The target was Doublecortin domain-containing protein 2 isoform A, from Neognathae.

Target sequence: MTSAGTKGSWLSQPTVKSVLVYRNGDPFFPGRRIVINEKKVSNFEVFLKEVTGGVKAPFGAVRNIYTPRGGHRVRQLEELQSGEQYVAGGREAFKKLK

Starting nanobody, numbered sequentially along the chain: QVQLVESGGALVQPGGSLRLSCAASGFTVSKYLFRWYRQAPGKEREWVAGIIWSSGRRSYEDSVKGRFTISRDDARNTVYLQMNSLKPEDTAVYYCAAGLSEQGKVNNRDDYWGQGTQVTVSS

Here is the predicted structure of the unmutated complex.
Amino acid sequence: MTSAGTKGSWLSQPTVKSVLVYRNGDPFFPGRRIVINEKKVSNFEVFLKEVTGGVKAPFGAVRNIYTPRGGHRVRQLEELQSGEQYVAGGREAFKKLK
Amino acid sequence: QVQLVESGGALVQPGGSLRLSCAASGFTVSKYLFRWYRQAPGKEREWVAGIIWSSGRRSYEDSVKGRFTISRDDARNTVYLQMNSLKPEDTAVYYCAAGLSEQGKVNNRDDYWGQGTQVTVSS
């Protein structure tokens, strides 16, 4: 039986990832949770646009996503793990916080 | 017992000023980054300003730069948020939070939170 409700059961889809994204070199920004819905975020470039709008960093457009400790560049959506933390950067190199 | 207690929230007219206080007790405050957040009804909580206690370094969200000033009082273990030129969009519950600043390299989470203080700016 189809649900007649207007509440979005699609919001509970099992393929949704959630990541916490920081700004490169910025200890003050506490991170922004970015929700990755496969239907809305189809590729890595779209993800970068979502992150750009979400973190609103002084450097402008997010061009790179780094792993938080090693600073390795993430290149594909498949590399993102739900519940994990990442660092958003522009053109600059990864910066360890101090 | 570790506590953060906010005070100073009030109803003010647009263009007015308020100073919020966040009193820290049971802390070694020099190890912490203190942040102010705010949350308006129906919206996500947003970061407003932060101060690293030990260094005095501070930073602000763009929408409050030039209007809000974060500061600290070493004698009272208190963080302040001076809010000037208040606008209706500044209406929110304001929260003080603290997290270990040295551990912020990887995880900038706040370990302790106050209960919040209501600021209402009505025209």

Structures and outcomes alike were computed rather than measured, with each effect judged by comparing predicted interfaces.

The first variant changed Asn107 to Leu and Asn108 to Val in the nanobody's CDR3 loop, and was predicted to strengthen binding over the starting design. Asn107 had only grazed target Tyr22 and Gln85, whereas leucine packed against both. Val108 gave up a backbone hydrogen bond to Tyr22 and made little contact. The pose also shifted: binder Gln103 reached target Lys98, and binder Gly104 and Lys105 formed backbone hydrogen bonds with target Leu97. Either the nonpolar packing or the new backbone pairing could have helped. This variant became the baseline, the design on which further mutations were made and judged.

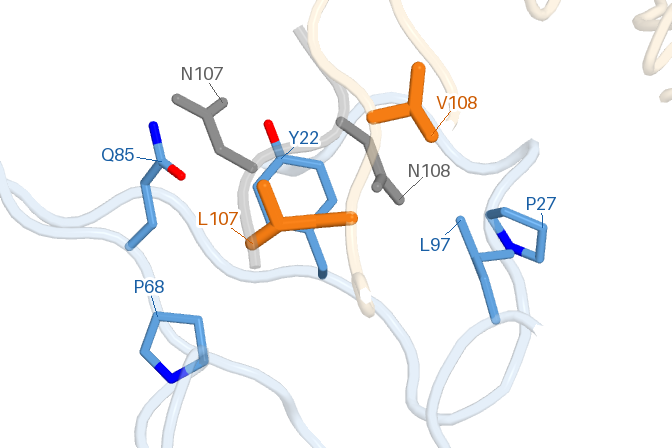
Asn107 to Leu and Asn108 to Val, with the old binder laid onto the new pose, old side chains in gray, new ones in orange, and target Tyr22, Pro27, Pro68, Gln85 and Leu97 in blue. Each close-up shows one of several predicted models, with close polar atoms joined by dashes; the text follows the consensus of the predictions, so the two can differ.

Mutating Gln103 to Arg in CDR3 left predicted binding about the same. Arginine lay against target Lys98 as glutamine had, so the longer, charged side chain found no new partner. The baseline kept Gln103.

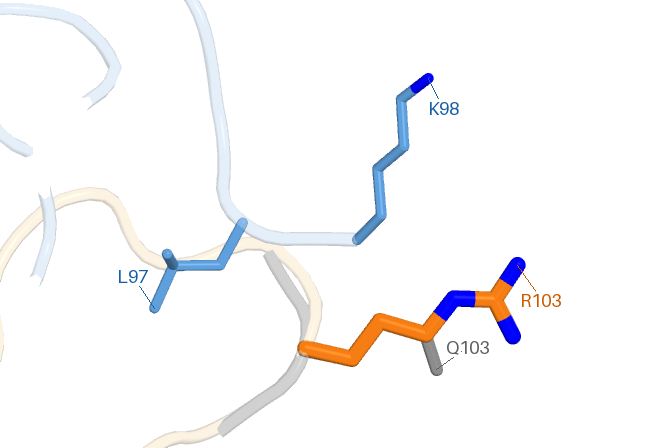
Gln103 to Arg beside target Leu97 and Lys98.

In CDR2, Arg57 to Val together with Ser59 to Val was predicted to weaken binding greatly. Both original residues had rested against target Phe28, and the variant could not be placed reliably on the target. Valine branches close to the backbone and may have fitted that ring less well than flexible arginine or small serine, though the two effects could not be separated. Neither mutation was kept.

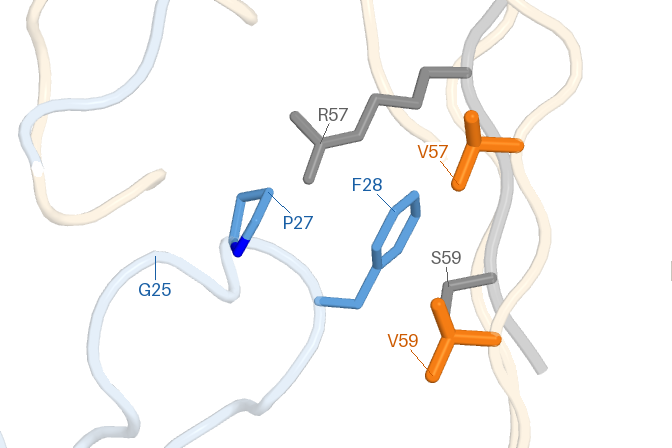
Arg57 to Val and Ser59 to Val near target Gly25, Pro27 and Phe28.

The CDR3 mutations Lys105 to Trp and Val108 to Phe were together predicted to weaken binding. Trp105 packed against target Pro68, Phe94 and Lys96 but lost the backbone bond to Leu97, while Phe108 gained packing and a backbone hydrogen bond with target Tyr22. Meanwhile, binder Gln103 left target Lys98, and binder Val106 left target Phe94 and Lys96. The new aromatic contacts apparently did not repay what the loop had lost, and the baseline stood.

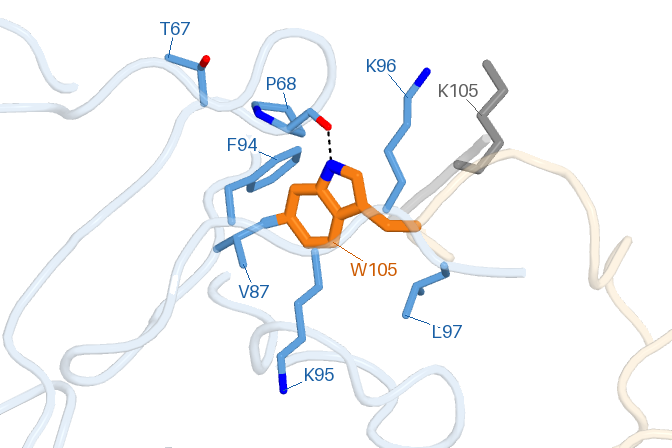
Lys105 to Trp among target residues including Pro68, Phe94, Lys96 and Leu97.

A variant carrying Val106 to Gly and Arg109 to Thr, both in CDR3, was predicted to strengthen binding. Val106 had packed against target Pro68, Val87, Phe94 and Lys96; glycine instead formed a hydrogen bond between its backbone and that of Pro68. Thr109 only brushed target Gln85, where arginine had packed. Binder Gln103 and Lys105 now met target Arg69, and binder Leu107 reached Pro68, although Gln103 lost target Lys98 and binder Gly104 lost its bond to target Leu97. Removing a side chain may have let the loop settle closer. Both mutations entered the baseline.

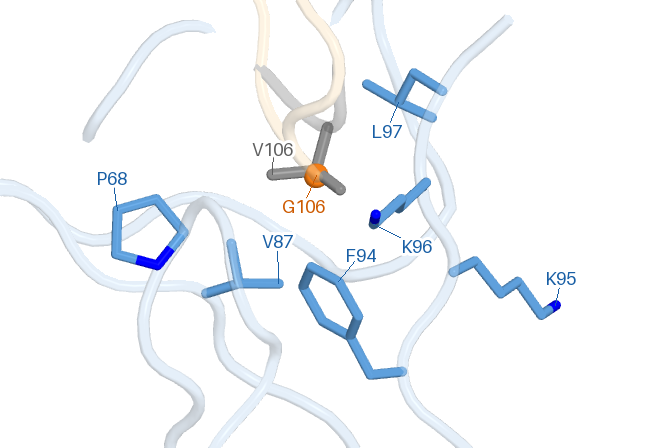
Val106 to Gly with target residues including Pro68, Val87, Phe94 and Lys96.

Gln103 to Arg was tried again on this baseline, and was now predicted to strengthen binding. The residue exchanged a backbone hydrogen bond to target Arg69 for packing against target Lys98. Binder Glu102 formed a salt bridge with Arg69, binder Gly104 regained its backbone bond with target Leu97, and binder Thr109 settled against target Gln85. The benefit seemed to come from adjustments along the loop, showing how a mutation's value can depend on its neighbors. Arg103 was carried forward.

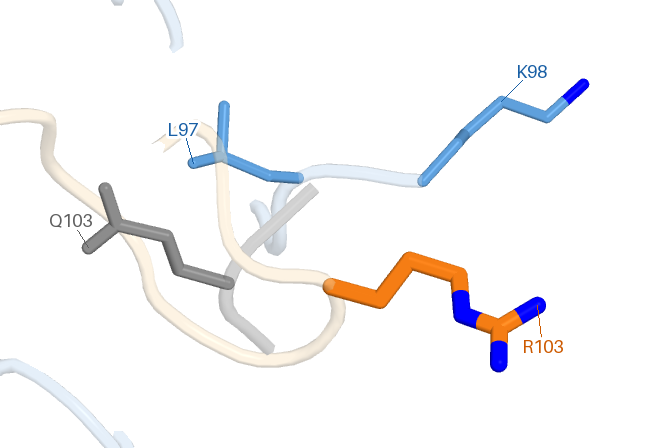
Gln103 to Arg with target Leu97 and Lys98.

The reversion of Gly106 to Val in CDR3 was predicted to weaken binding sharply. Valine recovered packing against target Pro68, Phe94 and Lys96, but the backbone bond to Pro68 disappeared, and binder Glu102 and Lys105 both lost contact with target Arg69. This single mutation isolated the value of glycine, whose small size and backbone freedom probably allowed a loop shape worth more than the extra packing. Gly106 stayed.

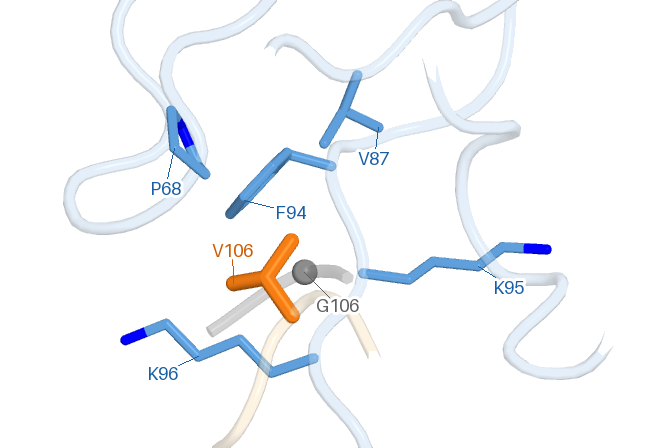
Gly106 to Val near target Pro68, Val87, Phe94, Lys95 and Lys96.

Returning the adjacent Leu107 to Asn was predicted to weaken binding greatly. Leucine had nestled among target Tyr22, Pro68, Gln85 and Val87, and with asparagine no dependable pose emerged. The two side chains are similar in size, so the likely cause was a polar amide facing a largely nonpolar patch. The baseline retained Leu107.

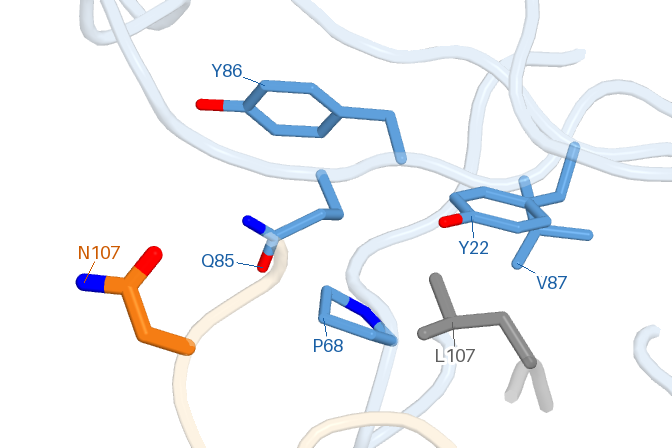
Leu107 to Asn, laid onto the earlier design's pose, near target Tyr22, Pro68, Gln85 and Val87.

Leu33 to Phe in CDR1 was combined with Ile51 to Tyr in CDR2, and the pair was predicted to weaken binding severely. Leu33 had packed against target Pro27 and Phe28, while Ile51 scarcely reached Phe28. The variant's position on the target was uncertain. Either larger ring might have crowded this region, but no contacts were available to show which, and both mutations were dropped.

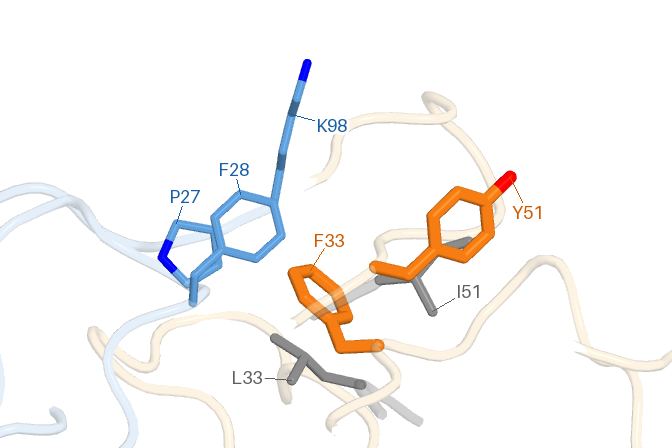
Leu33 to Phe and Ile51 to Tyr with target Pro27, Phe28 and Lys98.

With Ser59 to Val in CDR2 and Thr109 to Leu in CDR3, binding was predicted to weaken greatly. Ser59 had contacted target Phe28, and Thr109 target Gln85; their replacements gave no trustworthy complex. Both variants containing Val59 had now fared badly, which cast suspicion on it, although each included a second mutation. The baseline was unchanged.

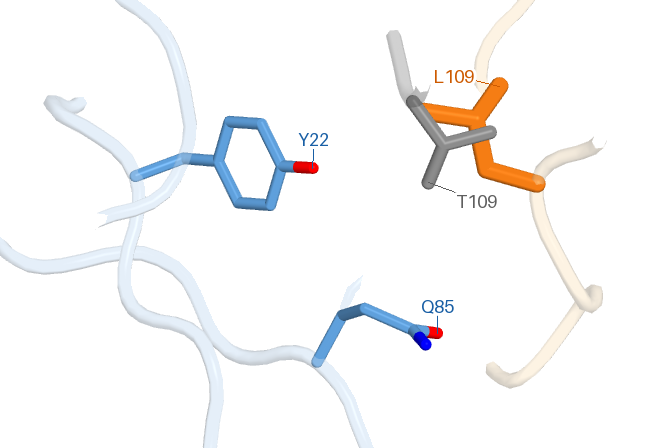
Thr109 to Leu, laid onto the earlier design's pose, beside target Tyr22 and Gln85.

Changing Arg35 to Lys in CDR1 and Val108 to Glu in CDR3 was predicted to weaken binding by a wide margin. Arg35 had hydrogen bonded to the backbone of target Pro27 and Phe28 and lain against Pro30, while Val108 by now packed against target Leu97. The variant had no reliable pose and was set aside. Lysine keeps the charge but lacks arginine's broad array of hydrogen bond donors, and glutamate puts a charge at a nonpolar contact, so either could have been responsible.

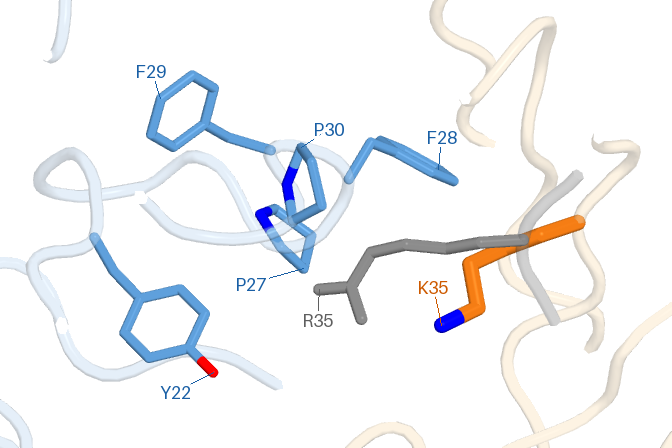
Arg35 to Lys near target Tyr22, Pro27, Phe28, Phe29 and Pro30.

The next variant, Gly106 to Asp with Leu107 to Ile in CDR3, was predicted to weaken binding greatly. Asp106 touched target Pro68 and Phe94 and hydrogen bonded to the backbone of target Arg69, but glycine's bond to Pro68 was gone. Ile107 held target Tyr22 and Gln85 while losing Pro68 and Val87. Binder Glu102 and Lys105 parted from Arg69, just as they had with Val106, suggesting again that a side chain at 106 disturbed the loop. Neither mutation was adopted.

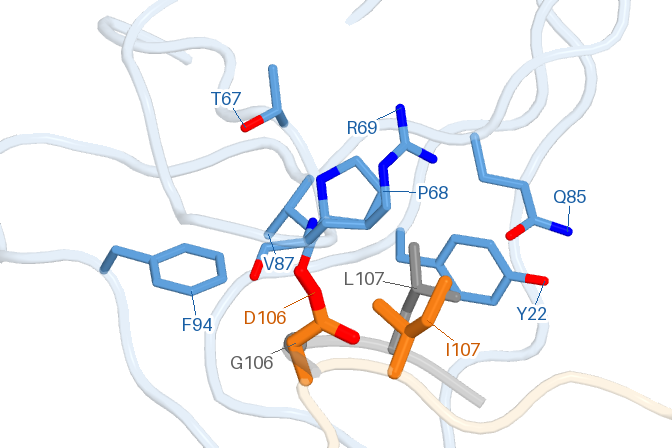
Gly106 to Asp and Leu107 to Ile among target residues including Tyr22, Pro68, Arg69 and Gln85.

Ile52 to Thr in CDR2, paired with Val108 to Asp in CDR3, was predicted to weaken binding steeply. Ile52 had packed against target Phe28 and Val108 against target Leu97, and no convincing pose remained. Each mutation made a hydrophobic contact more polar, plausibly raising the cost of shedding water there. The baseline kept both original residues.

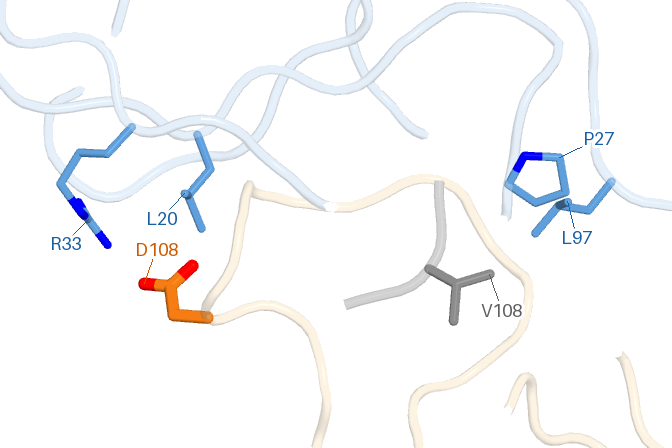
Val108 to Asp, laid onto the earlier design's pose, near target Leu20, Pro27, Arg33 and Leu97.

Mutating Ser59 to Trp in CDR2 and Gly106 to Trp in CDR3 was predicted to weaken binding severely. The small original residues had sat against target Phe28 and Pro68, respectively, and the variant could not be positioned with confidence. Excess bulk was consistent with the other results at 106, though Trp59 may also have contributed. The variant was discarded.

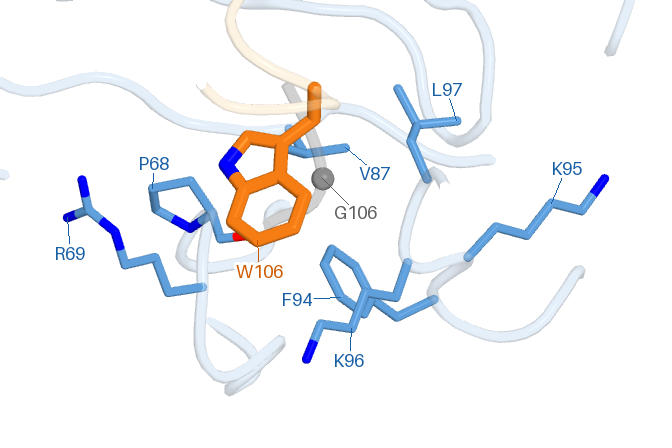
Gly106 to Trp with target residues including Pro68, Arg69, Val87 and Phe94.

On its own, Glu102 to Trp in CDR3 was predicted to weaken binding. The salt bridge with target Arg69 vanished, and tryptophan found no lasting contact in its place. Binder Arg103 also lost target Lys98, and binder Gly104 its bond to target Leu97. The charge pair therefore seemed to steady the adjoining stretch of loop, and Glu102 was retained.

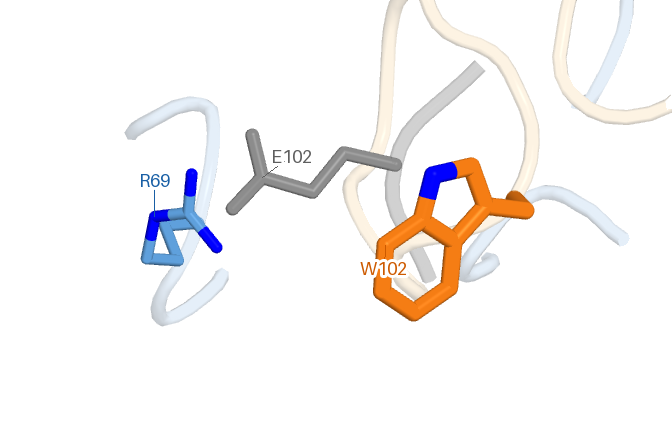
Glu102 to Trp with target Arg69.

In CDR1, Leu33 to Tyr and Arg35 to Leu were jointly predicted to weaken binding greatly. Both original residues had engaged target Pro27 and Phe28, and the variant's pose was unresolved. A leucine side chain cannot supply arginine's hydrogen bonds, and tyrosine may have been too large at 33, but their shares of the loss were unknown. The baseline stood.

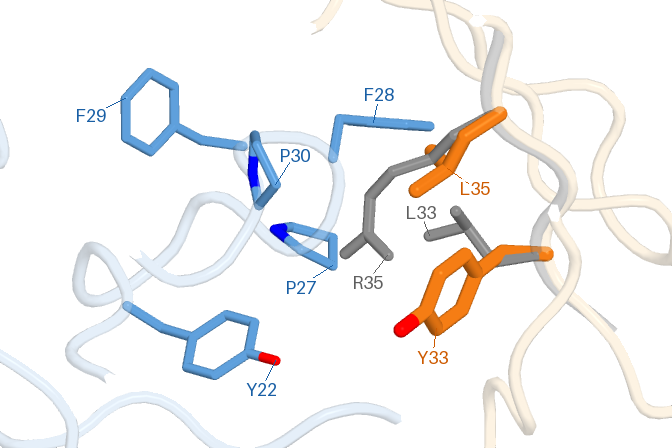
Leu33 to Tyr and Arg35 to Leu, laid onto the earlier design's pose, near target Pro27, Phe28 and Pro30.

The single CDR1 mutation Leu33 to Gly was predicted to weaken binding sharply. It removed the side chain that had covered target Pro27 and Phe28, and no reliable complex was obtained. Unlike position 106, this site appeared to need nonpolar bulk, although added backbone flexibility could also have mattered. Leu33 was kept.

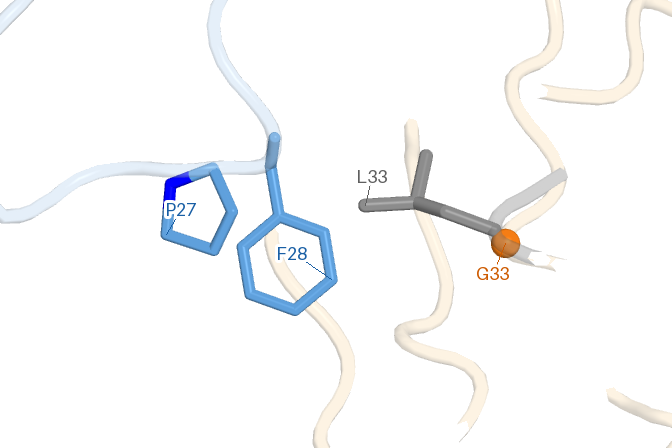
Leu33 to Gly, laid onto the earlier design's pose, beside target Pro27 and Phe28.

The best design overall carried Gln103 to Arg, Val106 to Gly, Asn107 to Leu, Asn108 to Val and Arg109 to Thr. Together, these mutations were predicted to strengthen binding greatly over the start, with a confidently modelled interface.

Final nanobody: QVQLVESGGALVQPGGSLRLSCAASGFTVSKYLFRWYRQAPGKEREWVAGIIWSSGRRSYEDSVKGRFTISRDDARNTVYLQMNSLKPEDTAVYYCAAGLSERGKGLVTDDYWGQGTQVTVSS

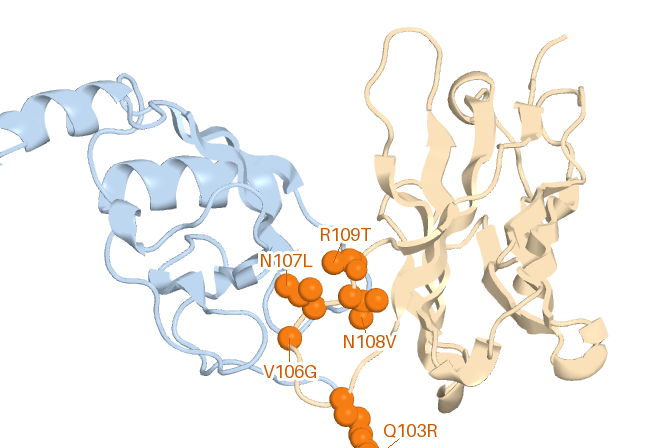
The whole final complex, with the target in pale blue, the binder in pale orange and the side chains that differ from the start as orange spheres.

The predictions favored a binder that held two regions of this target. Around target Pro27, Phe28 and Pro30, they favored an aliphatic Leu33 and a hydrogen bonding Arg35 on the binder, supported by Ile52, Arg57, Ser59 and the unvaried framework aromatics Tyr37 and Trp47. Of these, only Leu33 was tested alone.

In CDR3, they favored an acidic Glu102 opposite target Arg69, glycine at 106 against the backbone of target Pro68, and a hydrophobic Leu107 among target Tyr22, Pro68, Gln85 and Val87. Binder Gly104 and Lys105 paired with the backbone of target Leu97, with nonpolar Val108 alongside, and binder Arg103 helped only once Gly106 and Thr109 were present. The changes most clearly disfavored were adding a side chain at 106, making 107 polar, stripping the side chain from 33 and replacing the acid at 102 with a bulky ring. Paired mutations also cautioned, less conclusively, against aromatics at 33, replacing Arg35, enlarging Ser59 and placing an acid at 108.